The target is an S1 RNA-binding domain-containing protein from Coprobacillaceae, and the sequence used here may be just one domain of it. The site lies mostly on its β-strands and their connecting loops, and the binder is a nanobody, numbered sequentially along its chain.

Target sequence: MEHRVKVGDIIDVTITGIQPYGAFASLPDHSSGLIHISEISDKFVRSVESFVHVGESIRVKVIDIDEVTHQAKLSLKAMHSAKESTKRA

Starting nanobody: QVQLQESGGGLVQAGGSLRLSCAGSGRLSRSDVVAWFRQAPGKEREFVSSISGAWGDTVYRDSVKGRFTIARDNAANAVYLQMNSLKPEDTAVYYCAAYDMSTGEYYWGQGTQVTVSS

Predicted structure:
């Protein structure tokens, strides 16, 4: 039985593609997700590729899952707590 | 397999409006991020706007924010770009593109010409 990713999970994902609006990622359950540019940082994000690169493994929070497609909405900025600072490249 | 078709381009006076449409042959409205890009002669293709399929999140290039509105119509399996207060610098071929997260493939339309005369 394959463990499915669910809302609220904190997971490592692999970046598979970058677009001006966000970064696509492969999740551990082999599903797909998007880190929308609005979810990268609380501050202005000039470009997605300043924060992530294709092939990179990055820790994100699953903030929503589409019930029809099972695709995940991912957040990097939600990982920005006092103890887990978002890294700068 | 997924094919995109743009429509709604044309010639318009500065200050005018056009509505572009992007229709898909399949799963466009449910799983894809749909984006509009544009390319003027002699310039690099540039991002204009995008809308996510499942969540409706939008992104706009700064130069069009407040003038252009992207919207998704799931019943019509289409995405629209309402372009208001058009300027001559908006003149370009406009392309819609979709990333199908389930296949990892990018799909492009053939483009529609928008010409804004002063």
């Amino acid at each position: 039985m394959e463990h499915r990713v669910k809302v609220g999970d904190i997971i490592d994902v692999t970046i598979t593609g970058i677009q001006p609006y966000g970064a696509f990622a492969s999740l551990p359950d082999h599903s797909s997700g998007l880190i929308h540019i609005s979810e990268i940082s609380d501050k202005f994000v000039r470009s997605v590729e300043s924060f992530v690169h294709v092939g990179e493994s990055i820790r994100v929070k699953v903030i929503d899952i589409d019930e029809v497609t099972h695709q995940a909405k991912l957040s990097l900025k939600a990982m920005h707590s006092a103890k887990e600072s978002t890294k700068r490249a | 397999q997924v094919q995109l078709q743009e429509s709604g381009g044309g010639l318009v006076q500065a200050g005018g409006s056009l509505r572009l449409s992007c229709a898909g042959s399949g799963r466009l409205s449910r799983s894809d991020v749909v984006a509009w890009f544009r390319q003027a002669p002699g310039k690099e293709r540039e991002f204009v706007s995008s809308i996510s399929g499942a969540w409706g999140d939008t992104v706009y290039r700064d130069s069009v924010k407040g003038r252009f509105t992207i919207a998704r119509d799931n019943a019509a399996n289409a995405v629209y770009l309402q372009m208001n207060s058009l300027k001559p610098e908006d003149t370009a071929v406009y392309y819609c593109a979709a990333y199908d997260m389930s296949t990892g493939e990018y799909y492009w339309g053939q483009g529609t010409q928008v010409t804004v005369s002063s």

Every structure and outcome below comes from computational models, and none has been checked by experiment.

On the target, P20, Y21 and F24 offer rings to pack against, with Q19, H36 and I37 nearby. The site continues past S32 and G33 to a more polar stretch running from D64 to K73. At the start, the nanobody surrounds target Y21 with V33, F47, S50 and V59, and reaches target F24 with Y99 and M101. Its W55 and D57 face the polar stretch. Each design edits the working design, the best one so far.

## Design 1: S50A and Y99I

With S50A in CDR2 and Y99I in CDR3, the nanobody ranks far worse, and no reliable pose emerges. Binder S50 had packed against target Y21, and binder Y99 against target F24. Losing a hydroxyl at one and exchanging a flat ring for a branched chain at the other may spoil the fit to these aromatics, though either edit could be responsible.

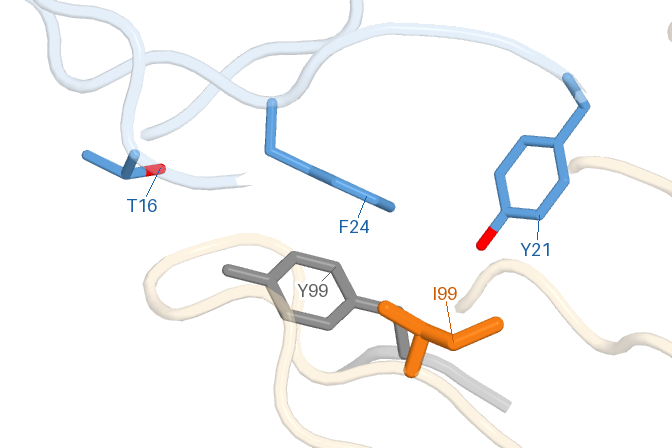
Y99I near target T16, Y21 and F24, with the old side chain in gray, the new one in orange and target residues in blue. The close-ups each come from a single predicted structure, whose polar contacts are dashed; the text follows the consensus of the predictions, so the two can differ.

## Design 2: A35Y, V59K and S102L

Predicted affinity falls sharply with A35Y in CDR1, V59K in CDR2 and S102L in CDR3. Binder V59 had rested on target Y21 and H36, where a long, charged lysine plausibly fits poorly. Binder A35 had no steady contact and S102 only grazed target Q71, but both gain bulk. Without a dependable pose, the causes cannot be separated.

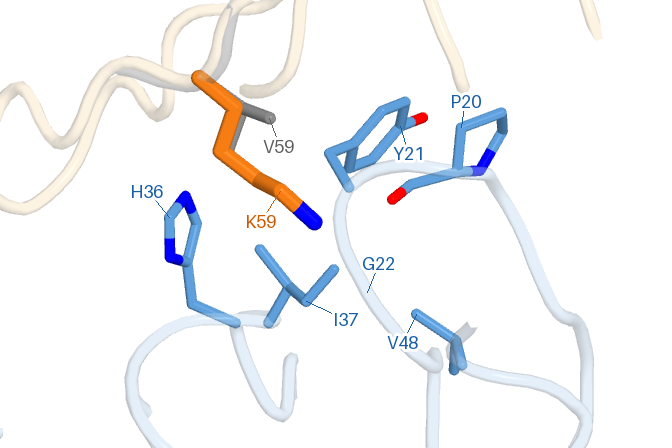
V59K, with the variant laid onto the earlier pose, near target Y21, H36 and I37.

## Design 3: Y99F and Y106F

The CDR3 edits Y99F and Y106F are inferior by the score, and the placement becomes uncertain. Each keeps the ring and removes only its hydroxyl. Binder Y106 had hydrogen-bonded to target Q19, which a phenylalanine side chain cannot do, while Y99 had packed on target F24. Keeping the rings is apparently not enough, although which hydroxyl matters is unresolved.

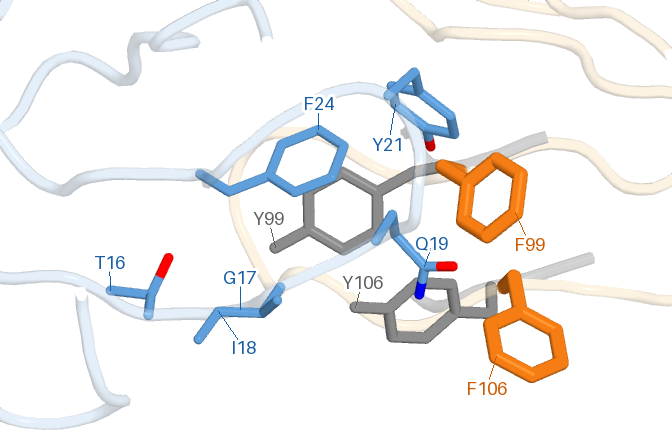
Y99F and Y106F near target Q19, Y21 and F24.

## Design 4: D32Y and A54H

D32Y in CDR1 and A54H in CDR2 rank far better, and this becomes the working design. Binder H54 packs on target D66 as the alanine did, now offering the carboxylate a larger, polar partner. Binder position 32 has no steady contact before or after. Elsewhere, binder R30 gains packing on target V68 and T69, and binder M101 on target S32. The loops may be settling more favorably, but neither edit can claim the gain alone.

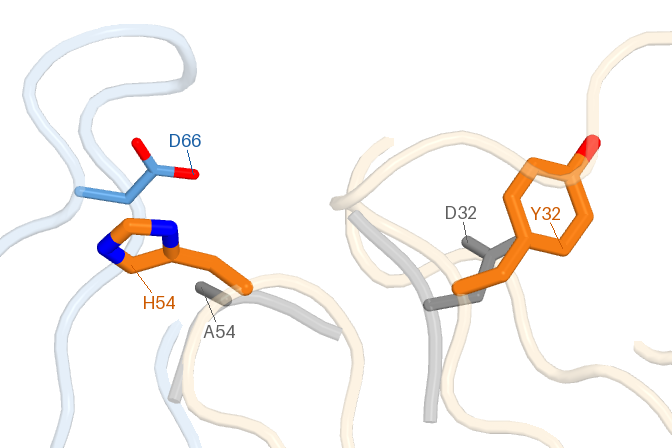
A54H and D32Y, with target D66.

## Design 5: V59I and Y99R

Predicted affinity falls with V59I and Y99R. Binder I59 keeps the valine's contacts with target Y21 and I37 but loses H36. Binder R99 still lies on target F24, while binder M101 no longer packs on target S32. Both new side chains can be accommodated, yet the longer branch or the flexible, charged arginine may fit less snugly.

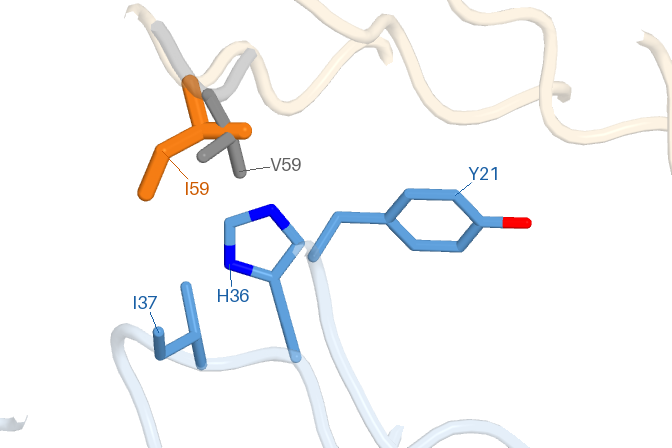
V59I beside target Y21, H36 and I37.

## Design 6: W55Y and M101V

W55Y in CDR2 with M101V in CDR3 is far inferior by the score and yields no trustworthy complex. Binder W55 had hydrogen-bonded to target D64 and spread across D64 to D66 and Q71 to K73. Binder M101 had packed on target F24, S32, G33, L34 and Q71, with a backbone hydrogen bond to S32. Tyrosine lacks the indole's breadth and valine the methionine's reach, so both probably cover less surface.

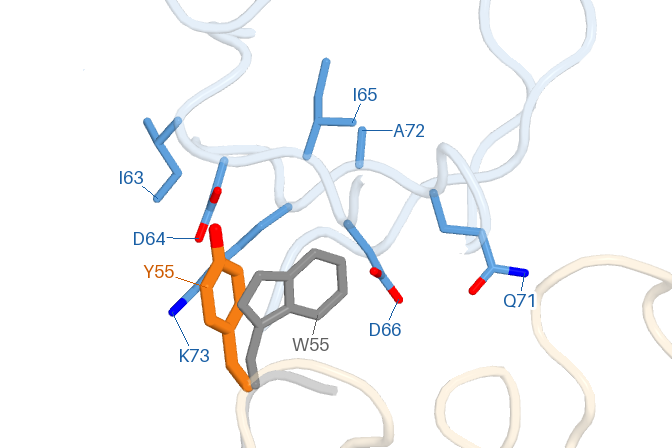
W55Y, with the variant laid onto the earlier pose, near target D64, D66, Q71 and K73.

## Design 7: A35L and S102A

The pair A35L and S102A ranks much worse, with no convincing pose. Binder A35 had only brushed target Y21, and binder S102 target S32 and Q71. Such light contacts explain little. Leucine may crowd a space suited to alanine, or the CDR3 loop may miss the serine's hydroxyl.

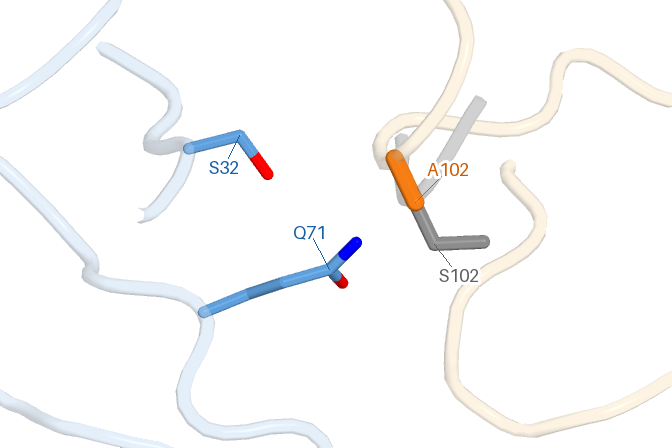
S102A near target S32 and Q71.

## Design 8: R30A and Y106L

With R30A in CDR1 and Y106L in CDR3, predicted affinity rises, and both edits carry forward. Binder A30 gives up the arginine's salt bridge to target D66 and its packing on V68 and T69. Binder L106 loses the hydrogen bond to target Q19 and hardly reaches it. In exchange, binder H54 hydrogen-bonds to target D66, and binder Y99 packs on target Q19. Neighbors seem to take over the vacated partners, which may offset the losses.

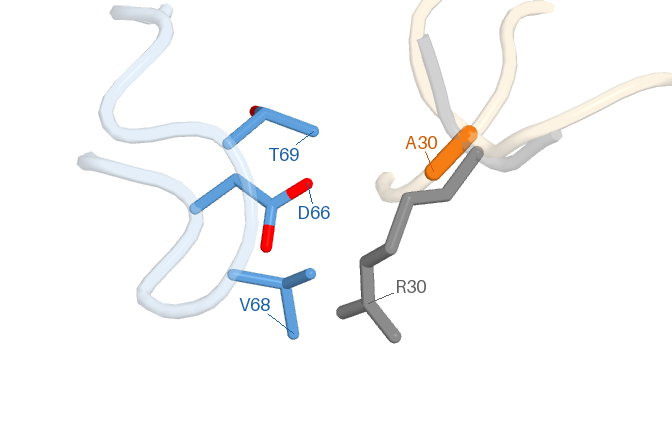
R30A near target D66, V68 and T69.

## Design 9: A35Q and S102H

A35Q with S102H ranks far below the working design, and the model cannot place it with confidence. Both edits enlarge binder residues at the margin of contact, A35 by target Y21 and S102 by target S32 and Q71. Polar replacements fare poorly at 35 just as nonpolar ones do, hinting at limited room, though position 102 has changed each time too.

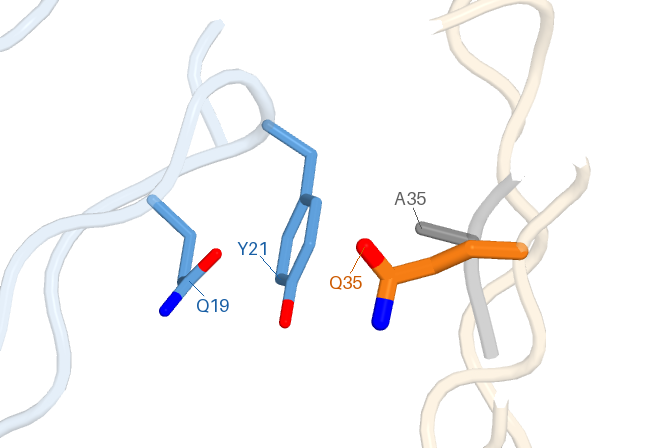
A35Q near target Q19 and Y21.

## Design 10: A35W and H54K

Predicted affinity drops steeply with A35W and H54K, and the pose is unresolved. Tryptophan puts a very large ring where binder A35 just met target Y21. Lysine complements target D66 in charge, but may not reproduce the packing and hydrogen bond of binder H54. Position 102 is untouched this time, which adds to the suspicion that 35 needs to stay small.

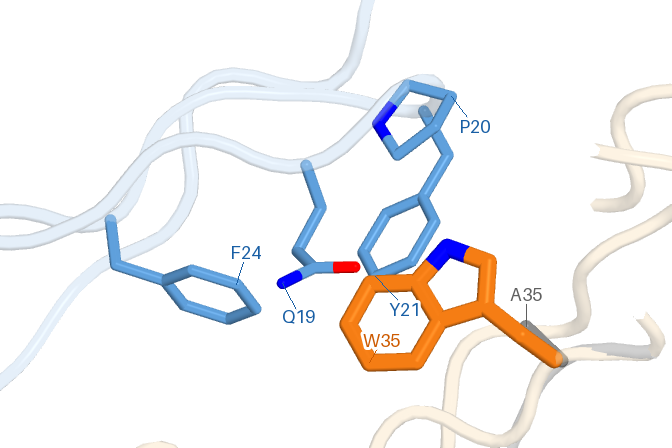
A35W, with the variant laid onto the earlier pose, near target Q19, P20, Y21 and F24.

## Design 11: D57A, V59T and L106V

Together, D57A and V59T in CDR2 and L106V in CDR3 are greatly inferior by the score, leaving no secure pose. Binder D57 had packed on target H36 and formed a salt bridge with K73, which alanine cannot make. Threonine keeps the shape of binder V59 but brings a hydroxyl to its packing against target Y21, H36 and I37. Binder L106 had scarcely met target Q19, so the CDR2 edits are the likelier causes.

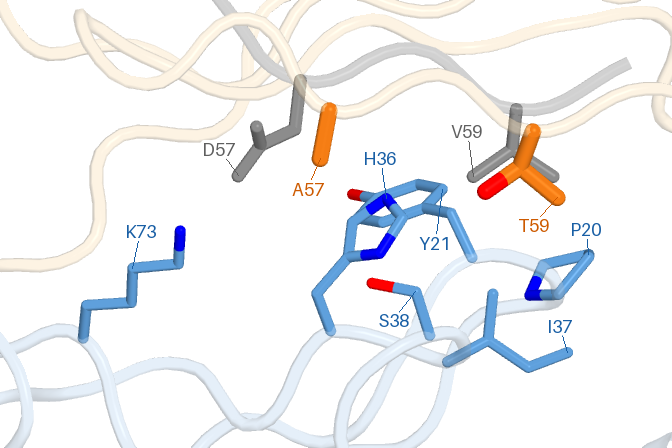
V59T and D57A near target Y21, H36, I37 and K73.

## Design 12: A30R and S102D

A30R with S102D ranks about level, so the working design stays. Binder R30 recovers its salt bridge to target D66 and its packing on V68 and T69, while binder H54 loses its hydrogen bond to D66. Binder D102 hydrogen-bonds to target S32 and Q71, which serine only skimmed. The arginine and histidine may compete for the same carboxylate, and the new bonds bring no net gain.

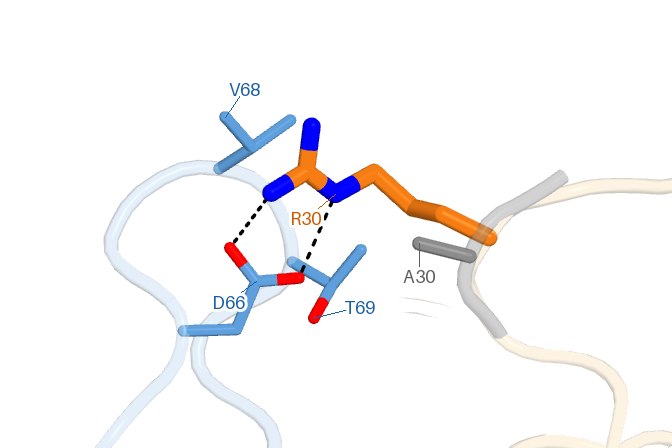
A30R beside target D66, V68 and T69.

## Design 13: Y99S and M101V

The CDR3 pair Y99S and M101V ranks far worse. Binder S99 retains target F24 and hydrogen-bonds to Y21, but its packing on Q19 passes to binder L106. Binder V101 still touches target F24, G33 and Q71, yet loses L34 and S32, backbone hydrogen bond included. The bond from binder H54 to target D66 also goes. A new polar contact apparently cannot repay the loss of broad packing.

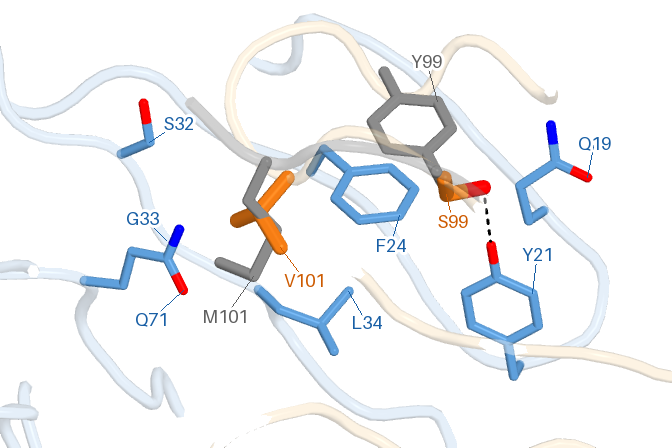
M101V and Y99S near target Q19, Y21, F24, S32 and L34.

## Design 14: V33I and S50T

V33I in CDR1 and S50T in CDR2 lower predicted affinity greatly, and no credible pose remains. Each adds just a carbon. Binder V33 had packed on target Y21 and F24, and binder S50 on Y21, so the space around that tyrosine may already be full.

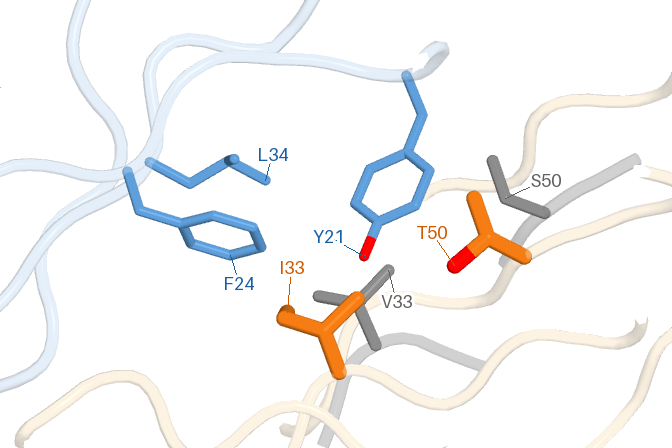
V33I and S50T near target Y21, F24 and L34.

## Design 15: A30R, D100H and S102D

The combination of A30R, D100H and S102D is superior by the score and becomes the working design. As in design 12, binder R30 pairs with target D66 and packs on V68 and T69, binder D102 hydrogen-bonds to target S32 and Q71, and binder H54 loses its bond to D66. The only difference from that design is D100H in CDR3, which therefore earns the credit in this background. Contacts do not explain it, since neither residue at 100 steadily touches the target. Removing a negative charge close to binder D102 might help the loop hold its shape.

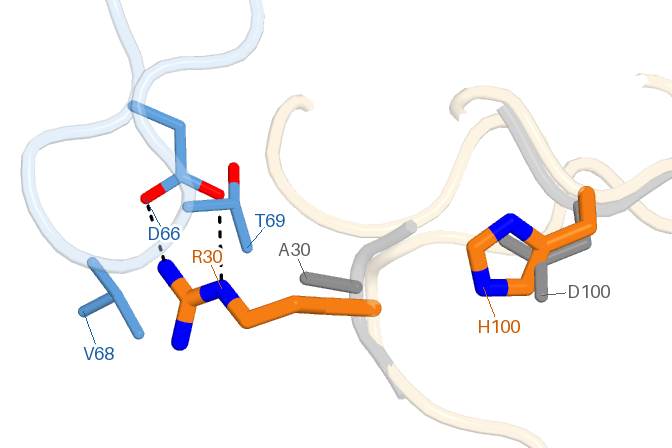
A30R and D100H, with target D66, V68 and T69.

## Design 16: S31R, S50W and M101L

With S31R in CDR1, S50W and M101L, the nanobody ranks much worse and has no well-defined placement. Binder S31 had hydrogen-bonded to target Q71 and S50 had packed on target Y21, and both replacements are far bulkier. Leucine stays hydrophobic, but its branching may not follow the path of binder M101 across target F24, G33 and L34. Any of these could be the cause.

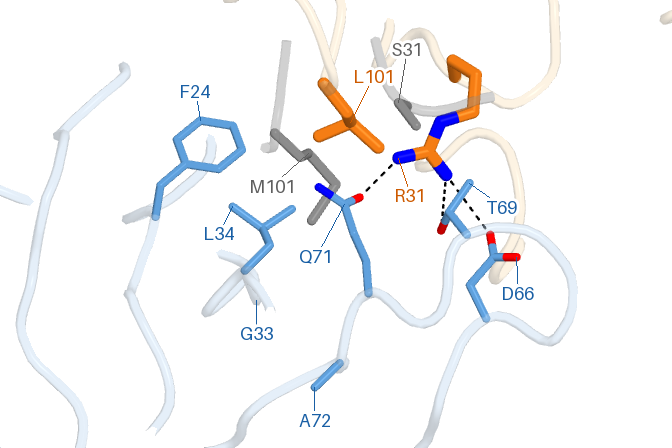
M101L and S31R near target F24, G33, L34, T69 and Q71.

## Design 17: S31G and D102E

Predicted affinity falls with S31G and D102E. Binder G31 loses the serine's hydrogen bond to target Q71. Binder E102 keeps the negative charge but only brushes target S32 and Q71, where aspartate had bonded to both. Side-chain length seems to matter here, beyond charge alone.

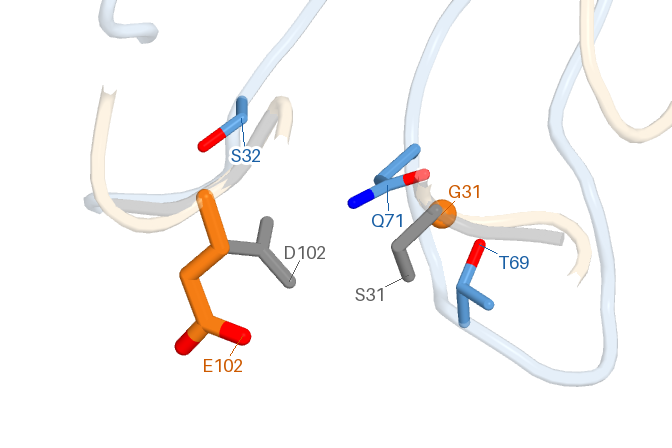
D102E and S31G near target S32, T69 and Q71.

## Design 18: H54R and D102L

H54R with D102L is far inferior by the score. Binder R54 keeps the packing on target D66 and adds salt bridges to D66 and E67. Binder L102, however, cannot make the aspartate's hydrogen bonds to target S32 and Q71, and binder S31 loses its bond to Q71 too. That loss may outweigh the new charge pairs, though the arginine could carry a cost of its own.

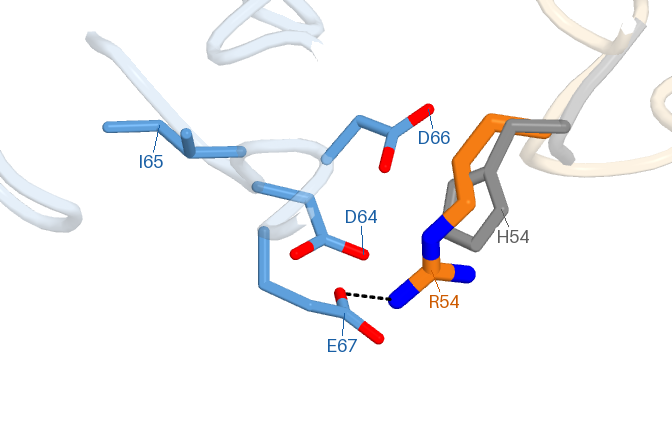
H54R near target D64, D66 and E67.

## What this target wants

Design 15 is the best overall. It ranks far better than the start and has a confidently predicted interface, carrying D32Y, A54H, D100H, S102D and Y106L, with arginine restored at 30.

Final nanobody: QVQLQESGGGLVQAGGSLRLSCAGSGRLSRSYVVAWFRQAPGKEREFVSSISGHWGDTVYRDSVKGRFTIARDNAANAVYLQMNSLKPEDTAVYYCAAYHMDTGELYWGQGTQVTVSS

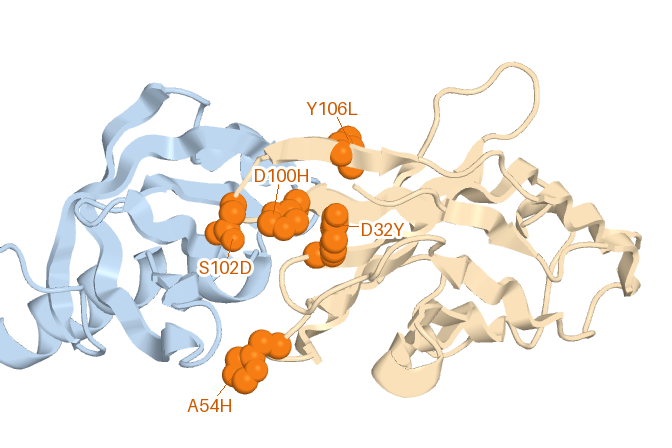
The whole final complex, with the target in pale blue, the binder in pale orange and side chains that differ from the start as orange spheres.

The predictions favor a close fit around target P20, Y21 and F24. Binder framework residues F37 and F47 cover P20, while compact V33, S50 and V59 flank Y21, with a small A35 nearby. Target F24 is best served by the ring of binder Y99 and the long, unbranched M101, whose backbone also bonds to target S32.

On the polar side, they favor the broad indole of binder W55 at target D64, an acidic D57 opposite target K73, and H54 against target D66, with R30 a compatible partner there. Short hydrogen-bonding side chains, binder S31 and D102, suit target Q71 and S32. Binder Y32, H100 and L106 belong to the favored combination despite little direct contact.

Because edits came in groups, most individual preferences remain inferences. The predictions argue against adding bulk around target Y21, shrinking binder positions 55, 99 or 101, and trading the hydrogen bonds at target S32 and Q71 for salt bridges elsewhere.